Target, a plasmid stabilization system protein from Methanomicrobiales: MPYEILIPRHVERQIRKIPKKTVSRILDDLEGFADCPDYQRYDVRRIVGSPKTAPRYRMRSGNYRVIFFILHDRLVIEVISIRRKKTGMEY

Starting binder, an 87-residue minibinder: MSEKERKQDQLYEIMESVYESPDPEAQAEASLDLITATVGPREFLDFARVEKEFSARLYRRDEEARREVDAALDALIEVAERAVAAQ

The two are predicted to dock like this:
Amino acid sequence: MPYEILIPRHVERQIRKIPKKTVSRILDDLEGFADCPDYQRYDVRRIVGSPKTAPRYRMRSGNYRVIFFILHDRLVIEVISIRRKKTGMEY
Amino acid sequence: MSEKERKQDQLYEIMESVYESPDPEAQAEASLDLITATVGPREFLDFARVEKEFSARLYRRDEEARREVDAALDALIEVAERAVAAQ
């Protein structure tokens, strides 16, 4: 059973500011990770300093970072935010 | 803010008011005057159809959110279609 990917309203609002073609590419990467949670393959890492009881993860996709929870018991990836990389980027 | 960006923000605000409503059909009907004042029913209908296709991609792995957004966009499409037919 594949993981669900939950995109809350506040994340949907962030997505509106991103070109639709770029969003599609980010979603392809996220769905790929959801289908096969291979951290190295999809450049997924636990965020340093996140609580051990509620760890947060970051996936890099192009110039964006997707921040999310992984709820293994429910087979859910819950997106927290999608943010543009700060380093190496022009405004 | 550009005029295009302002219009786009207004279109999304209309869409959002409907899917946050407990009665999407009633809210969509109540939105007709604003739709007309913003871009008109034809342009809004085109926007809503594009957004419905995009939301299908966006919520492909979230059936509950997909269902909620589809209901809202279907209500808005129906209102806009009737308004276009009445022109």
């Amino acid at each position: 059973m594949p993981y669900e990917i939950l995109i809350p309203r506040h994340v949907e609002r962030q997505i509106r500011k991103i070109p639709k073609k770029t969003v599609s590419r980010i979603l392809d990467d996220l769905e790929g990770f959801a289908d096969c949670p291979d951290y190295q393959r999809y450049d997924v890492r636990r965020i340093v300093g996140s609580p051990k009881t509620a760890p947060r993860y970051r996936m890099r996709s192009g110039n964006y970072r997707v921040i999310f929870f992984i709820l293994h018991d429910r087979l859910v990836i819950e997106v927290i935010s999608i943010r543009r990389k700060k380093t190496g980027m022009e405004y | 803010m550009s005029e295009k960006e302002r219009k786009q923000d207004q279109l999304y605000e209309i869409m959002e008011s409907v899917y946050e409503s407990p009665d999407p059909e009633a809210q969509a009907e109540a939105s007709l005057d604003l739709i007309t004042a913003t871009v008109g029913p034809r342009e809004f209908l085109d926007f809503a159809r594009v957004e419905k296709e995009f939301s299908a991609r966006l919520y492909r792995r979230d059936e509950e959110a997909r269902r909620e957004v589809d209901a809202a966009l279907d209500a808005l499409i129906e209102v806009a279609e009737r308004a276009v037919a009445a022109q």

The site ran from a target strand (E4, I5, L6) and its flanking loops across a helical surface. It had a mostly basic side (R9, R13, R16 and K20, around the acidic E12), a hydrophobic middle (I7, I15, V23, L27) and an acidic side (D28, E31, D35). The binder met it with helix 1, helix 3 and the loop after helix 3. Nothing was measured experimentally; all structures and binding effects were computational predictions.

## Round 1: R57Q

Set against the starting design, the R57Q variant was predicted to bind far more weakly. In binder helix 3, R57 had lain against target L27 and formed salt bridges with D28 and E31. The shorter, neutral glutamine reached only target S24, with a hydrogen bond. Binder R60 picked up D28, but this apparently could not replace the arginine, and the substitution was dropped.

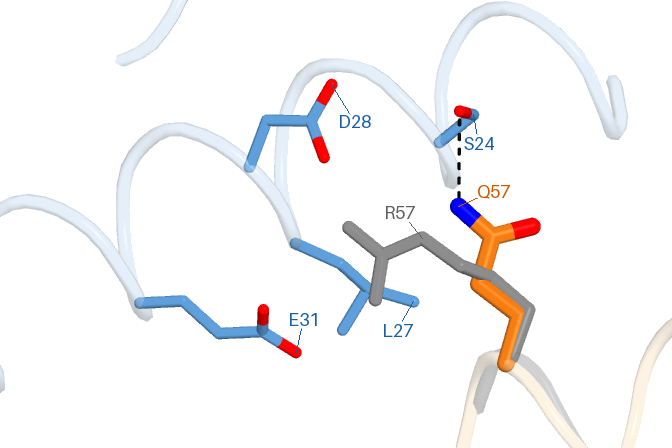
R57Q near target S24, L27, D28 and E31, with the old side chain in gray, the new one in orange and target residues in blue. Only one of the repeated predictions is pictured each time, with dashes for its possible hydrogen bonds; some don't hold up in repeat predictions, and the text doesn't count them.

## Round 2: L58Y

For the L58Y variant, predicted affinity held about steady. L58, in binder helix 3, had rested on target I7 and L27. The larger tyrosine gave up I7, touched target E12, I15, V23 and L27, and hydrogen-bonded to K20. Meanwhile binder F54 lost target I15, and binder Y59 lost its hydrogen bond to target E12. Gains and losses may have cancelled, and leucine stayed.

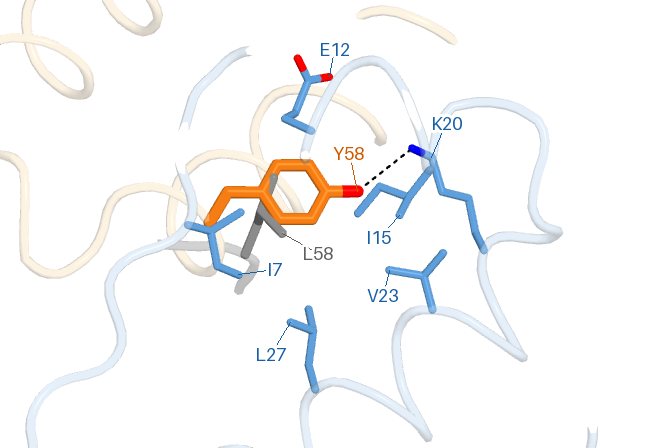
L58Y with target I7, E12, I15, K20, V23 and L27.

## Round 3: L58G and R61L

L58G with R61L, compared with the best design so far, was predicted to reduce affinity sharply, and the complex could not be modelled reliably. Glycine removed the side chain that had met target I7 and L27. In the binder's loop, leucine removed the charge that R61 had paired with target D35. Either could have been responsible, and neither was kept.

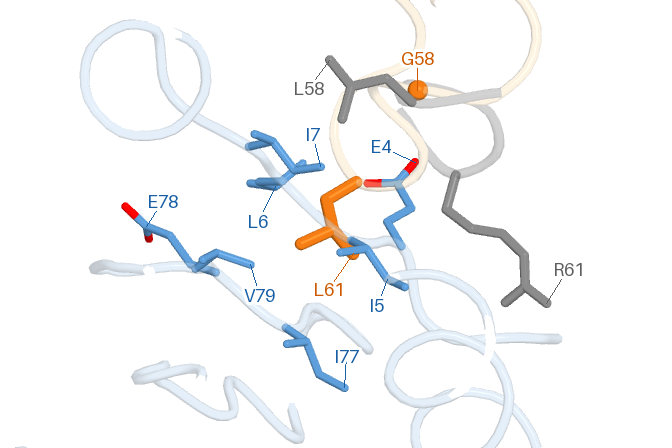
R61L and L58G laid onto the earlier design's pose, with target E4, I5, L6, I7, I77, E78 and V79.

## Round 4: E51R and A65K

The binding prediction for E51R with A65K was a gain. In binder helix 3, position 51 traded a salt bridge with target K20 for one with target E12, while coming close to the like-charged R16. In helix 4, A65 had made no lasting contact, and lysine sat near target R9, also a like charge. The new salt bridge was a plausible source of the gain, but neither substitution was tested alone. Both were carried forward in the new best design so far.

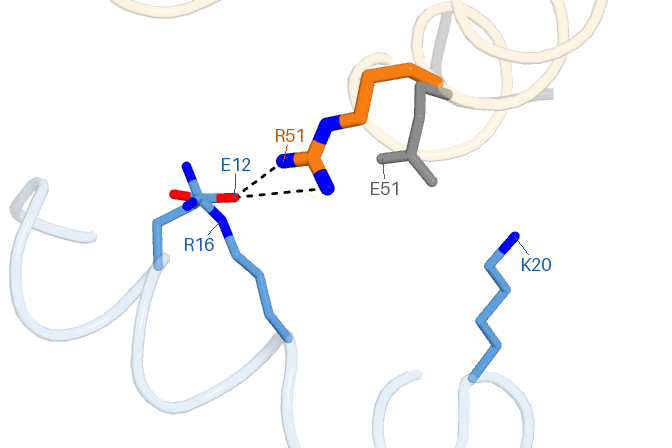
E51R with target E12, R16 and K20.

## Round 5: Y12N and V50Y

The variant with Y12N and V50Y was predicted to be inferior to the best design so far. In binder helix 1, asparagine still touched target R16, as Y12 had. In helix 3, V50 had only grazed target K20, whereas tyrosine lay against it, and binder F54 lost both K20 and V23. Crowding of F54 or the loss of the ring at position 12 might explain the decline. Neither substitution was kept.

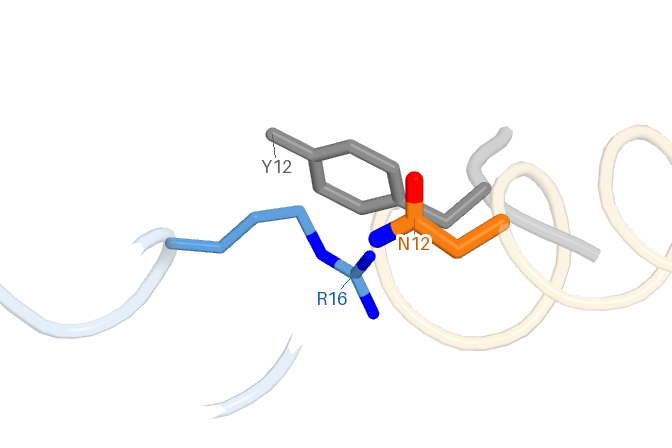
Y12N with target R16.

## Round 6: R61N

For R61N, computed affinity declined steeply, and no dependable binding arrangement emerged. Binder R61 had contacted target E4, I5 and E31, hydrogen-bonded to the backbone of Y3 and formed a salt bridge with D35. Its own backbone had also bonded to that of target I5. Asparagine probably lacked the reach and charge to tie the strand and the acidic side together, so arginine stayed.

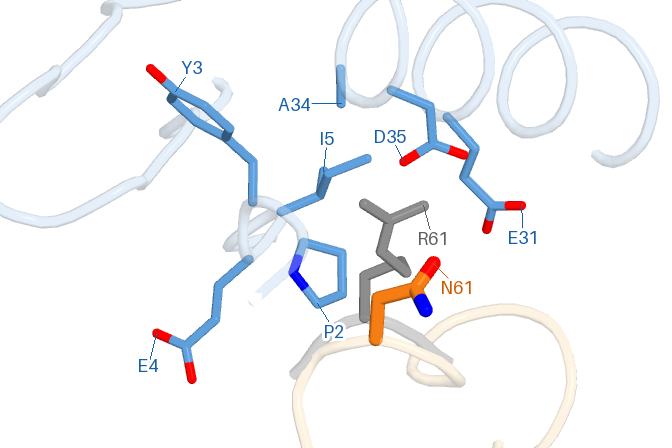
R61N laid onto the earlier design's pose, with target P2, Y3, E4, I5, E31, A34 and D35.

## Round 7: F54L

F54L, compared with the best design so far, was predicted to weaken binding greatly, leaving the binder's placement uncertain. The F54 ring, in binder helix 3, had nestled against target I15, K20 and V23. Leucine is also hydrophobic, but it is smaller and not flat, and it may have left this patch poorly filled. Phenylalanine was retained.

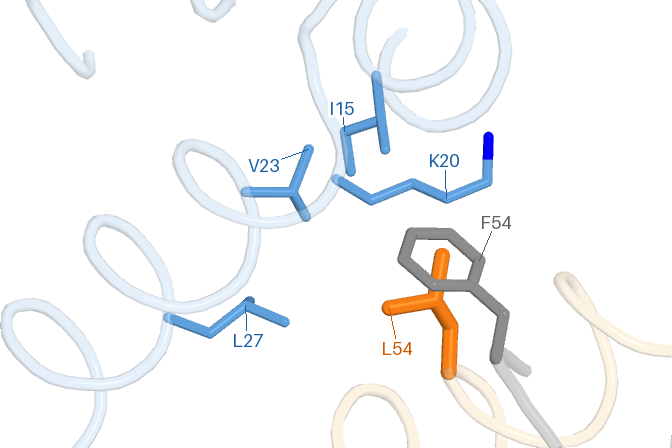
F54L with target I15, K20, V23 and L27.

## Round 8: R61Y

The prediction for R61Y was a large loss of binding, with no trustworthy model of the complex. Tyrosine is large and can donate a hydrogen bond, but it could not reproduce the salt bridge from binder R61 to target D35. Bulk alone seemed insufficient here, and the variant was dropped.

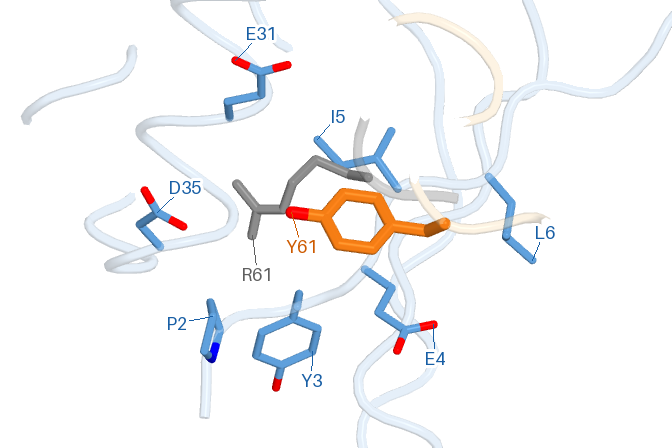
R61Y with target P2, Y3, E4, I5, L6, E31 and D35.

## Round 9: R57F and R60N

Against the best design so far, the variant with R57F and R60N was predicted to bind far more weakly and could not be placed reliably. Binder R57 had formed salt bridges with target D28 and E31, and R60, in the loop, another with E31. Phenylalanine might have suited target L27, but the pair removed two positive charges facing the acidic side, a likely cause of the loss. Both arginines stayed.

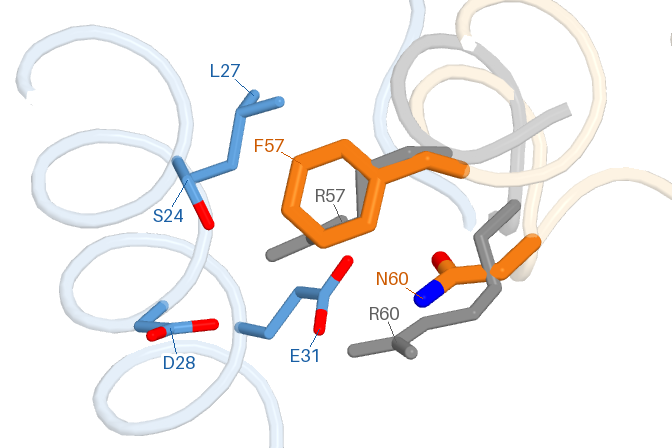
R57F and R60N laid onto the earlier design's pose, with target S24, L27, D28 and E31.

## Round 10: E16Q and R61D

For E16Q with R61D, predicted affinity fell sharply, and the binding mode was unresolved. In binder helix 1, glutamine neutralized E16, which had paired with target R13 and R16. Aspartate at binder position 61 put a negative charge where arginine had faced target E31 and D35. Both changes plausibly spoiled the charge matching, and neither was kept.

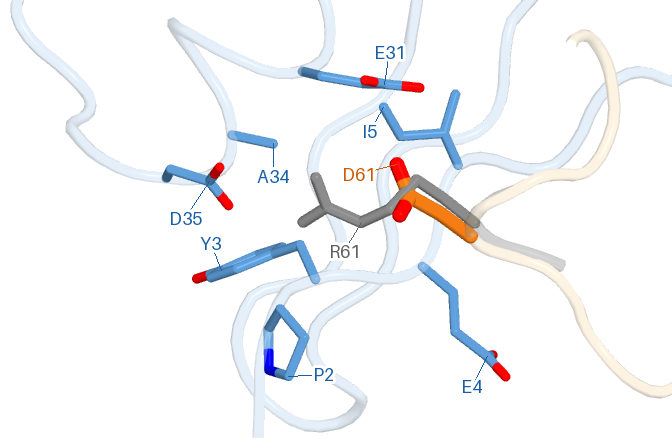
R61D laid onto the earlier design's pose, with target P2, Y3, E4, I5, E31, A34 and D35.

## Round 11: E20L

E20L was predicted to preserve the affinity of the best design so far. In that design, E20 of binder helix 1 had no persistent target contact, and leucine only brushed target R9. Little seemed to be at stake either way, and glutamate stayed.

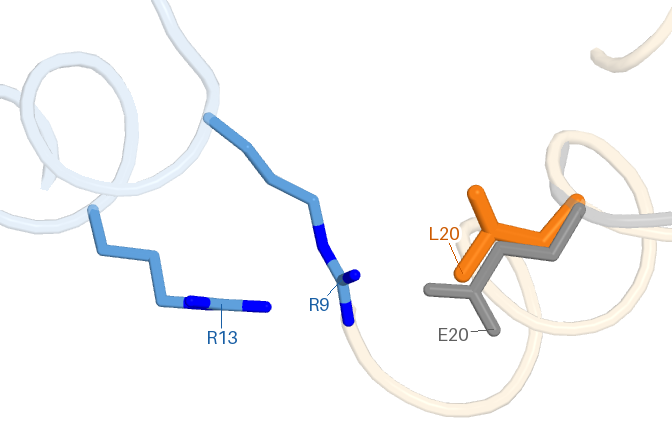
E20L with target R9 and R13.

## Round 12: Y19E and R61N

The binding prediction for Y19E with R61N was a large loss. In binder helix 1, Y19 had leaned on target R9, and glutamate formed a salt bridge with it instead. Binder N61 touched target E4 and hydrogen-bonded to the I5 backbone, but lost Y3, E31 and D35. Although binder R60 took up D35, neither new salt bridge rescued the variant. Round 6 suggested that R61N could account for the loss, and the pair was dropped.

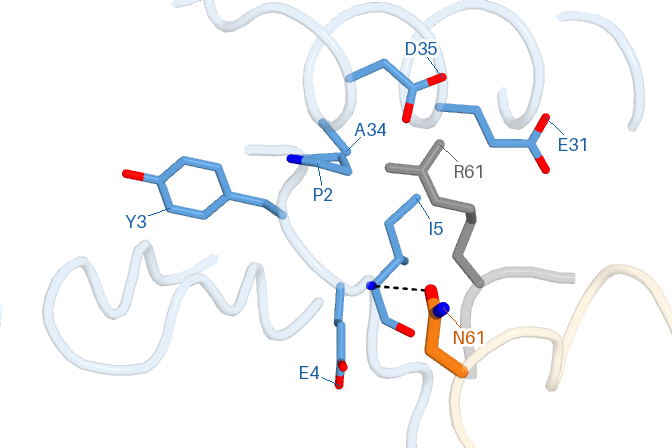
R61N with target P2, Y3, E4, I5, E31, A34 and D35.

## Round 13: R61D

Set against the best design so far, the R61D variant was predicted to be far inferior, with no credible bound arrangement. Aspartate lacked the length of arginine and would be expected to repel target E31 and D35. This substitution alone was enough for a loss like that of round 10, so the effect of E16Q remained unknown. Binder R61 stayed.

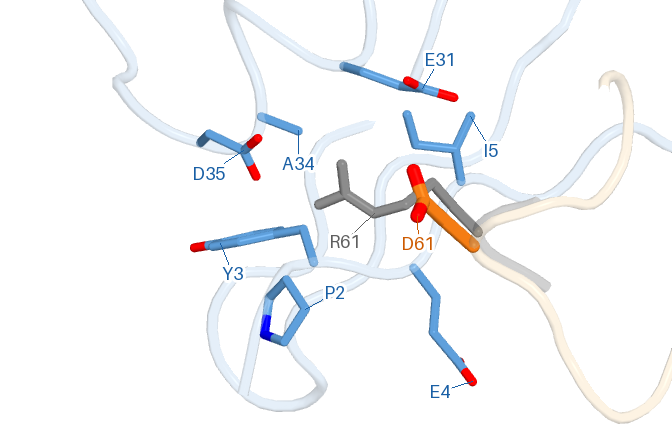
R61D laid onto the earlier design's pose, with target P2, Y3, E4, I5, E31, A34 and D35.

## Round 14: Y59H

For Y59H, computed affinity was essentially unchanged. Y59, at the end of binder helix 3, had made only glancing contact with target I7, R9 and E12. Histidine settled against I7, and binder L58 regained contact with target L27. The position appeared to tolerate a smaller ring without benefiting from it, and tyrosine was kept.

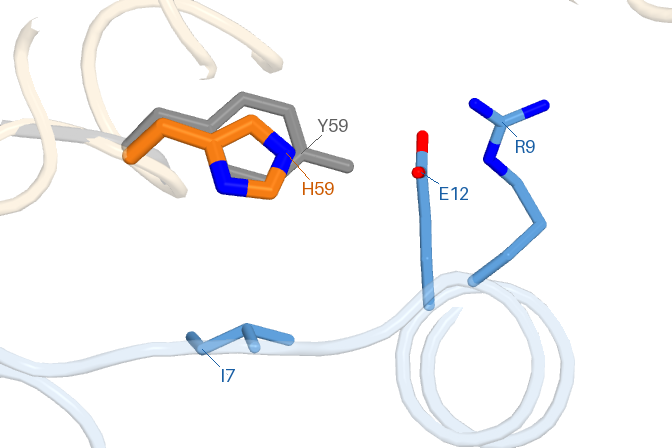
Y59H with target I7, R9 and E12.

## Round 15: R60A

R60A, compared with the best design so far, was predicted to reduce affinity. Binder R60 had formed a salt bridge with target E31, which alanine scarcely reached. The milder decline suggested that this charge helped but mattered less than those of binder R57 and R61. Arginine was retained.

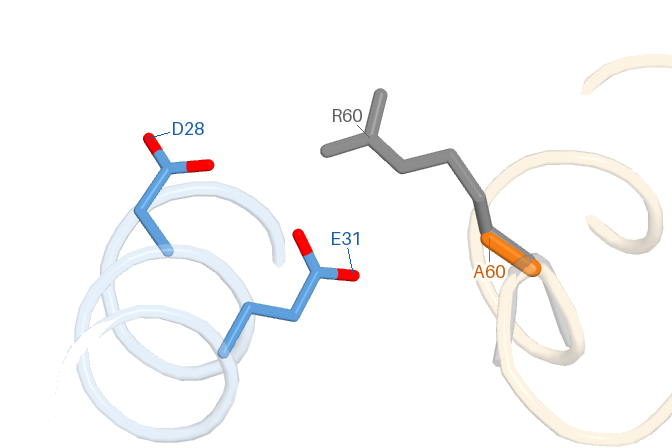
R60A with target D28 and E31.

## Round 16: M15D and Y59H

The prediction for M15D with Y59H was a large loss of binding, and the complex could not be modelled with confidence. Because Y59H alone had been neutral, suspicion fell on M15D or the combination. M15, in binder helix 1, had only skimmed target R16, so its contacts did not explain the result. Aspartate may have disturbed the binder's own helix or packing. Neither substitution was kept.

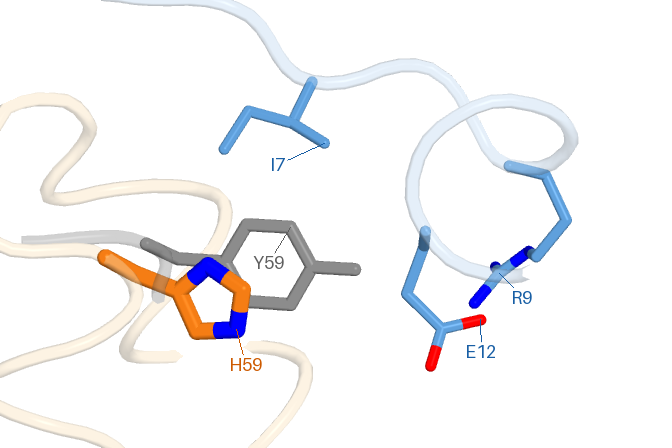
Y59H laid onto the earlier design's pose, with target I7, R9 and E12.

## Round 17: E16D

The E16D variant was predicted to bind better than the best design so far. Binder E16 had formed salt bridges with target R13 and R16 while lying close to the like-charged target E12. Aspartate paired with target R9 and R16 and was clear of E12, while binder E20 took over target R13. The shorter acid seemed to let helix 1 engage all three arginines with less repulsion, and it was carried forward.

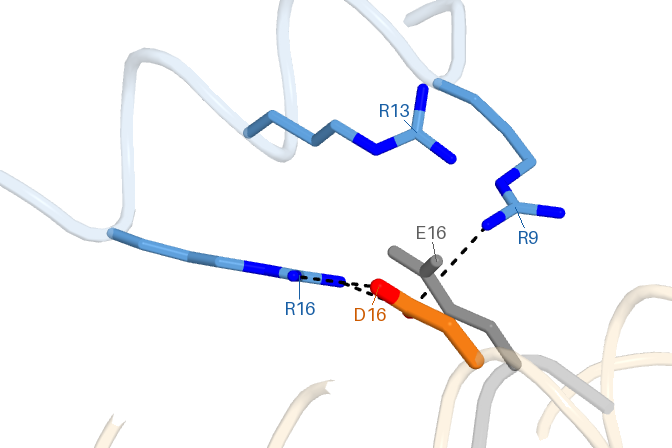
E16D with target R9, R13 and R16.

## Round 18: Y12F and R60F

For Y12F with R60F, predicted affinity declined. Binder F12 lay against target R16 as tyrosine had, while binder F60 lost the salt bridge to target E31 and hardly contacted it. The resemblance to R60A pointed to the missing charge, although Y12F was not tested alone. Both substitutions were dropped.

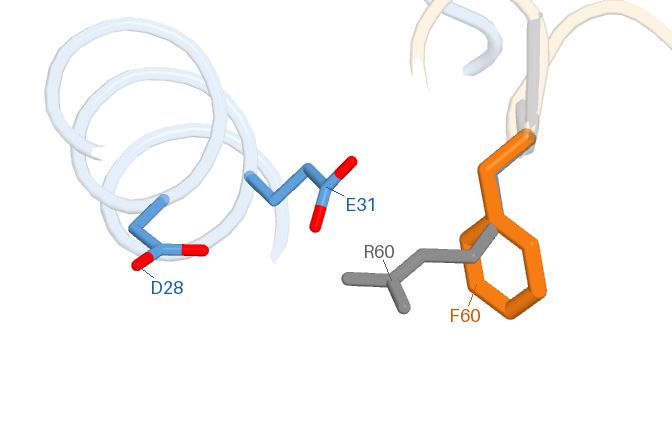
R60F with target D28 and E31.

## The final design and the target's preferences

The best design overall came from round 17 and carried E16D, E51R and A65K. It had a confidently modelled interface and was predicted to bind far better than the starting design.

Final binder: MSEKERKQDQLYEIMDSVYESPDPEAQAEASLDLITATVGPREFLDFARVRKEFSARLYRRDEEKRREVDAALDALIEVAERAVAAQ

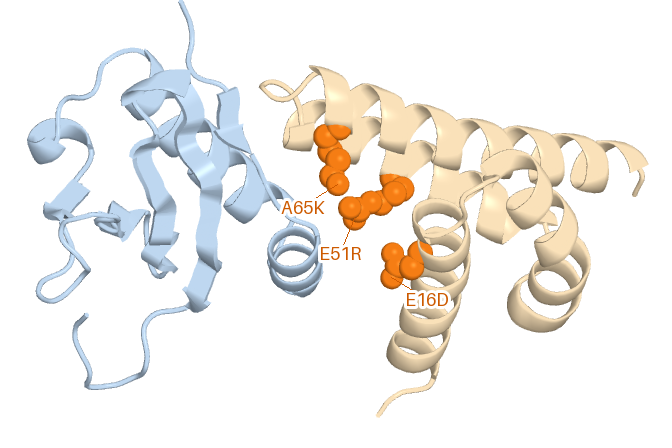
The whole final complex, with the target in pale blue, the binder in pale orange and the side chains that differ from the start as orange spheres.

The predictions favored long, positive side chains facing the target's acidic side. Binder R61 linked the target strand to D35, and every variant that replaced it fared far worse. Binder R57, spanning target L27, D28 and E31, was similarly sensitive, and R60 gave further support at E31.

For the hydrophobic middle, the predictions favored phenylalanine at binder position 54, against target I15, K20 and V23, and a substantial side chain at 58, where leucine and tyrosine did about equally well. On the basic side they favored aspartate over glutamate at binder position 16. Binder R51, paired with target E12, belonged to a predicted improvement, though its share could not be separated from that of K65. Positions 20 and 59 each tolerated the one substitution tried, with E20L tested before that glutamate regained its salt bridges.

The changes to avoid, by these predictions, were removing the charge at binder positions 57, 60 or 61, shrinking F54 to leucine and, less certainly, placing an acid at binder position 15.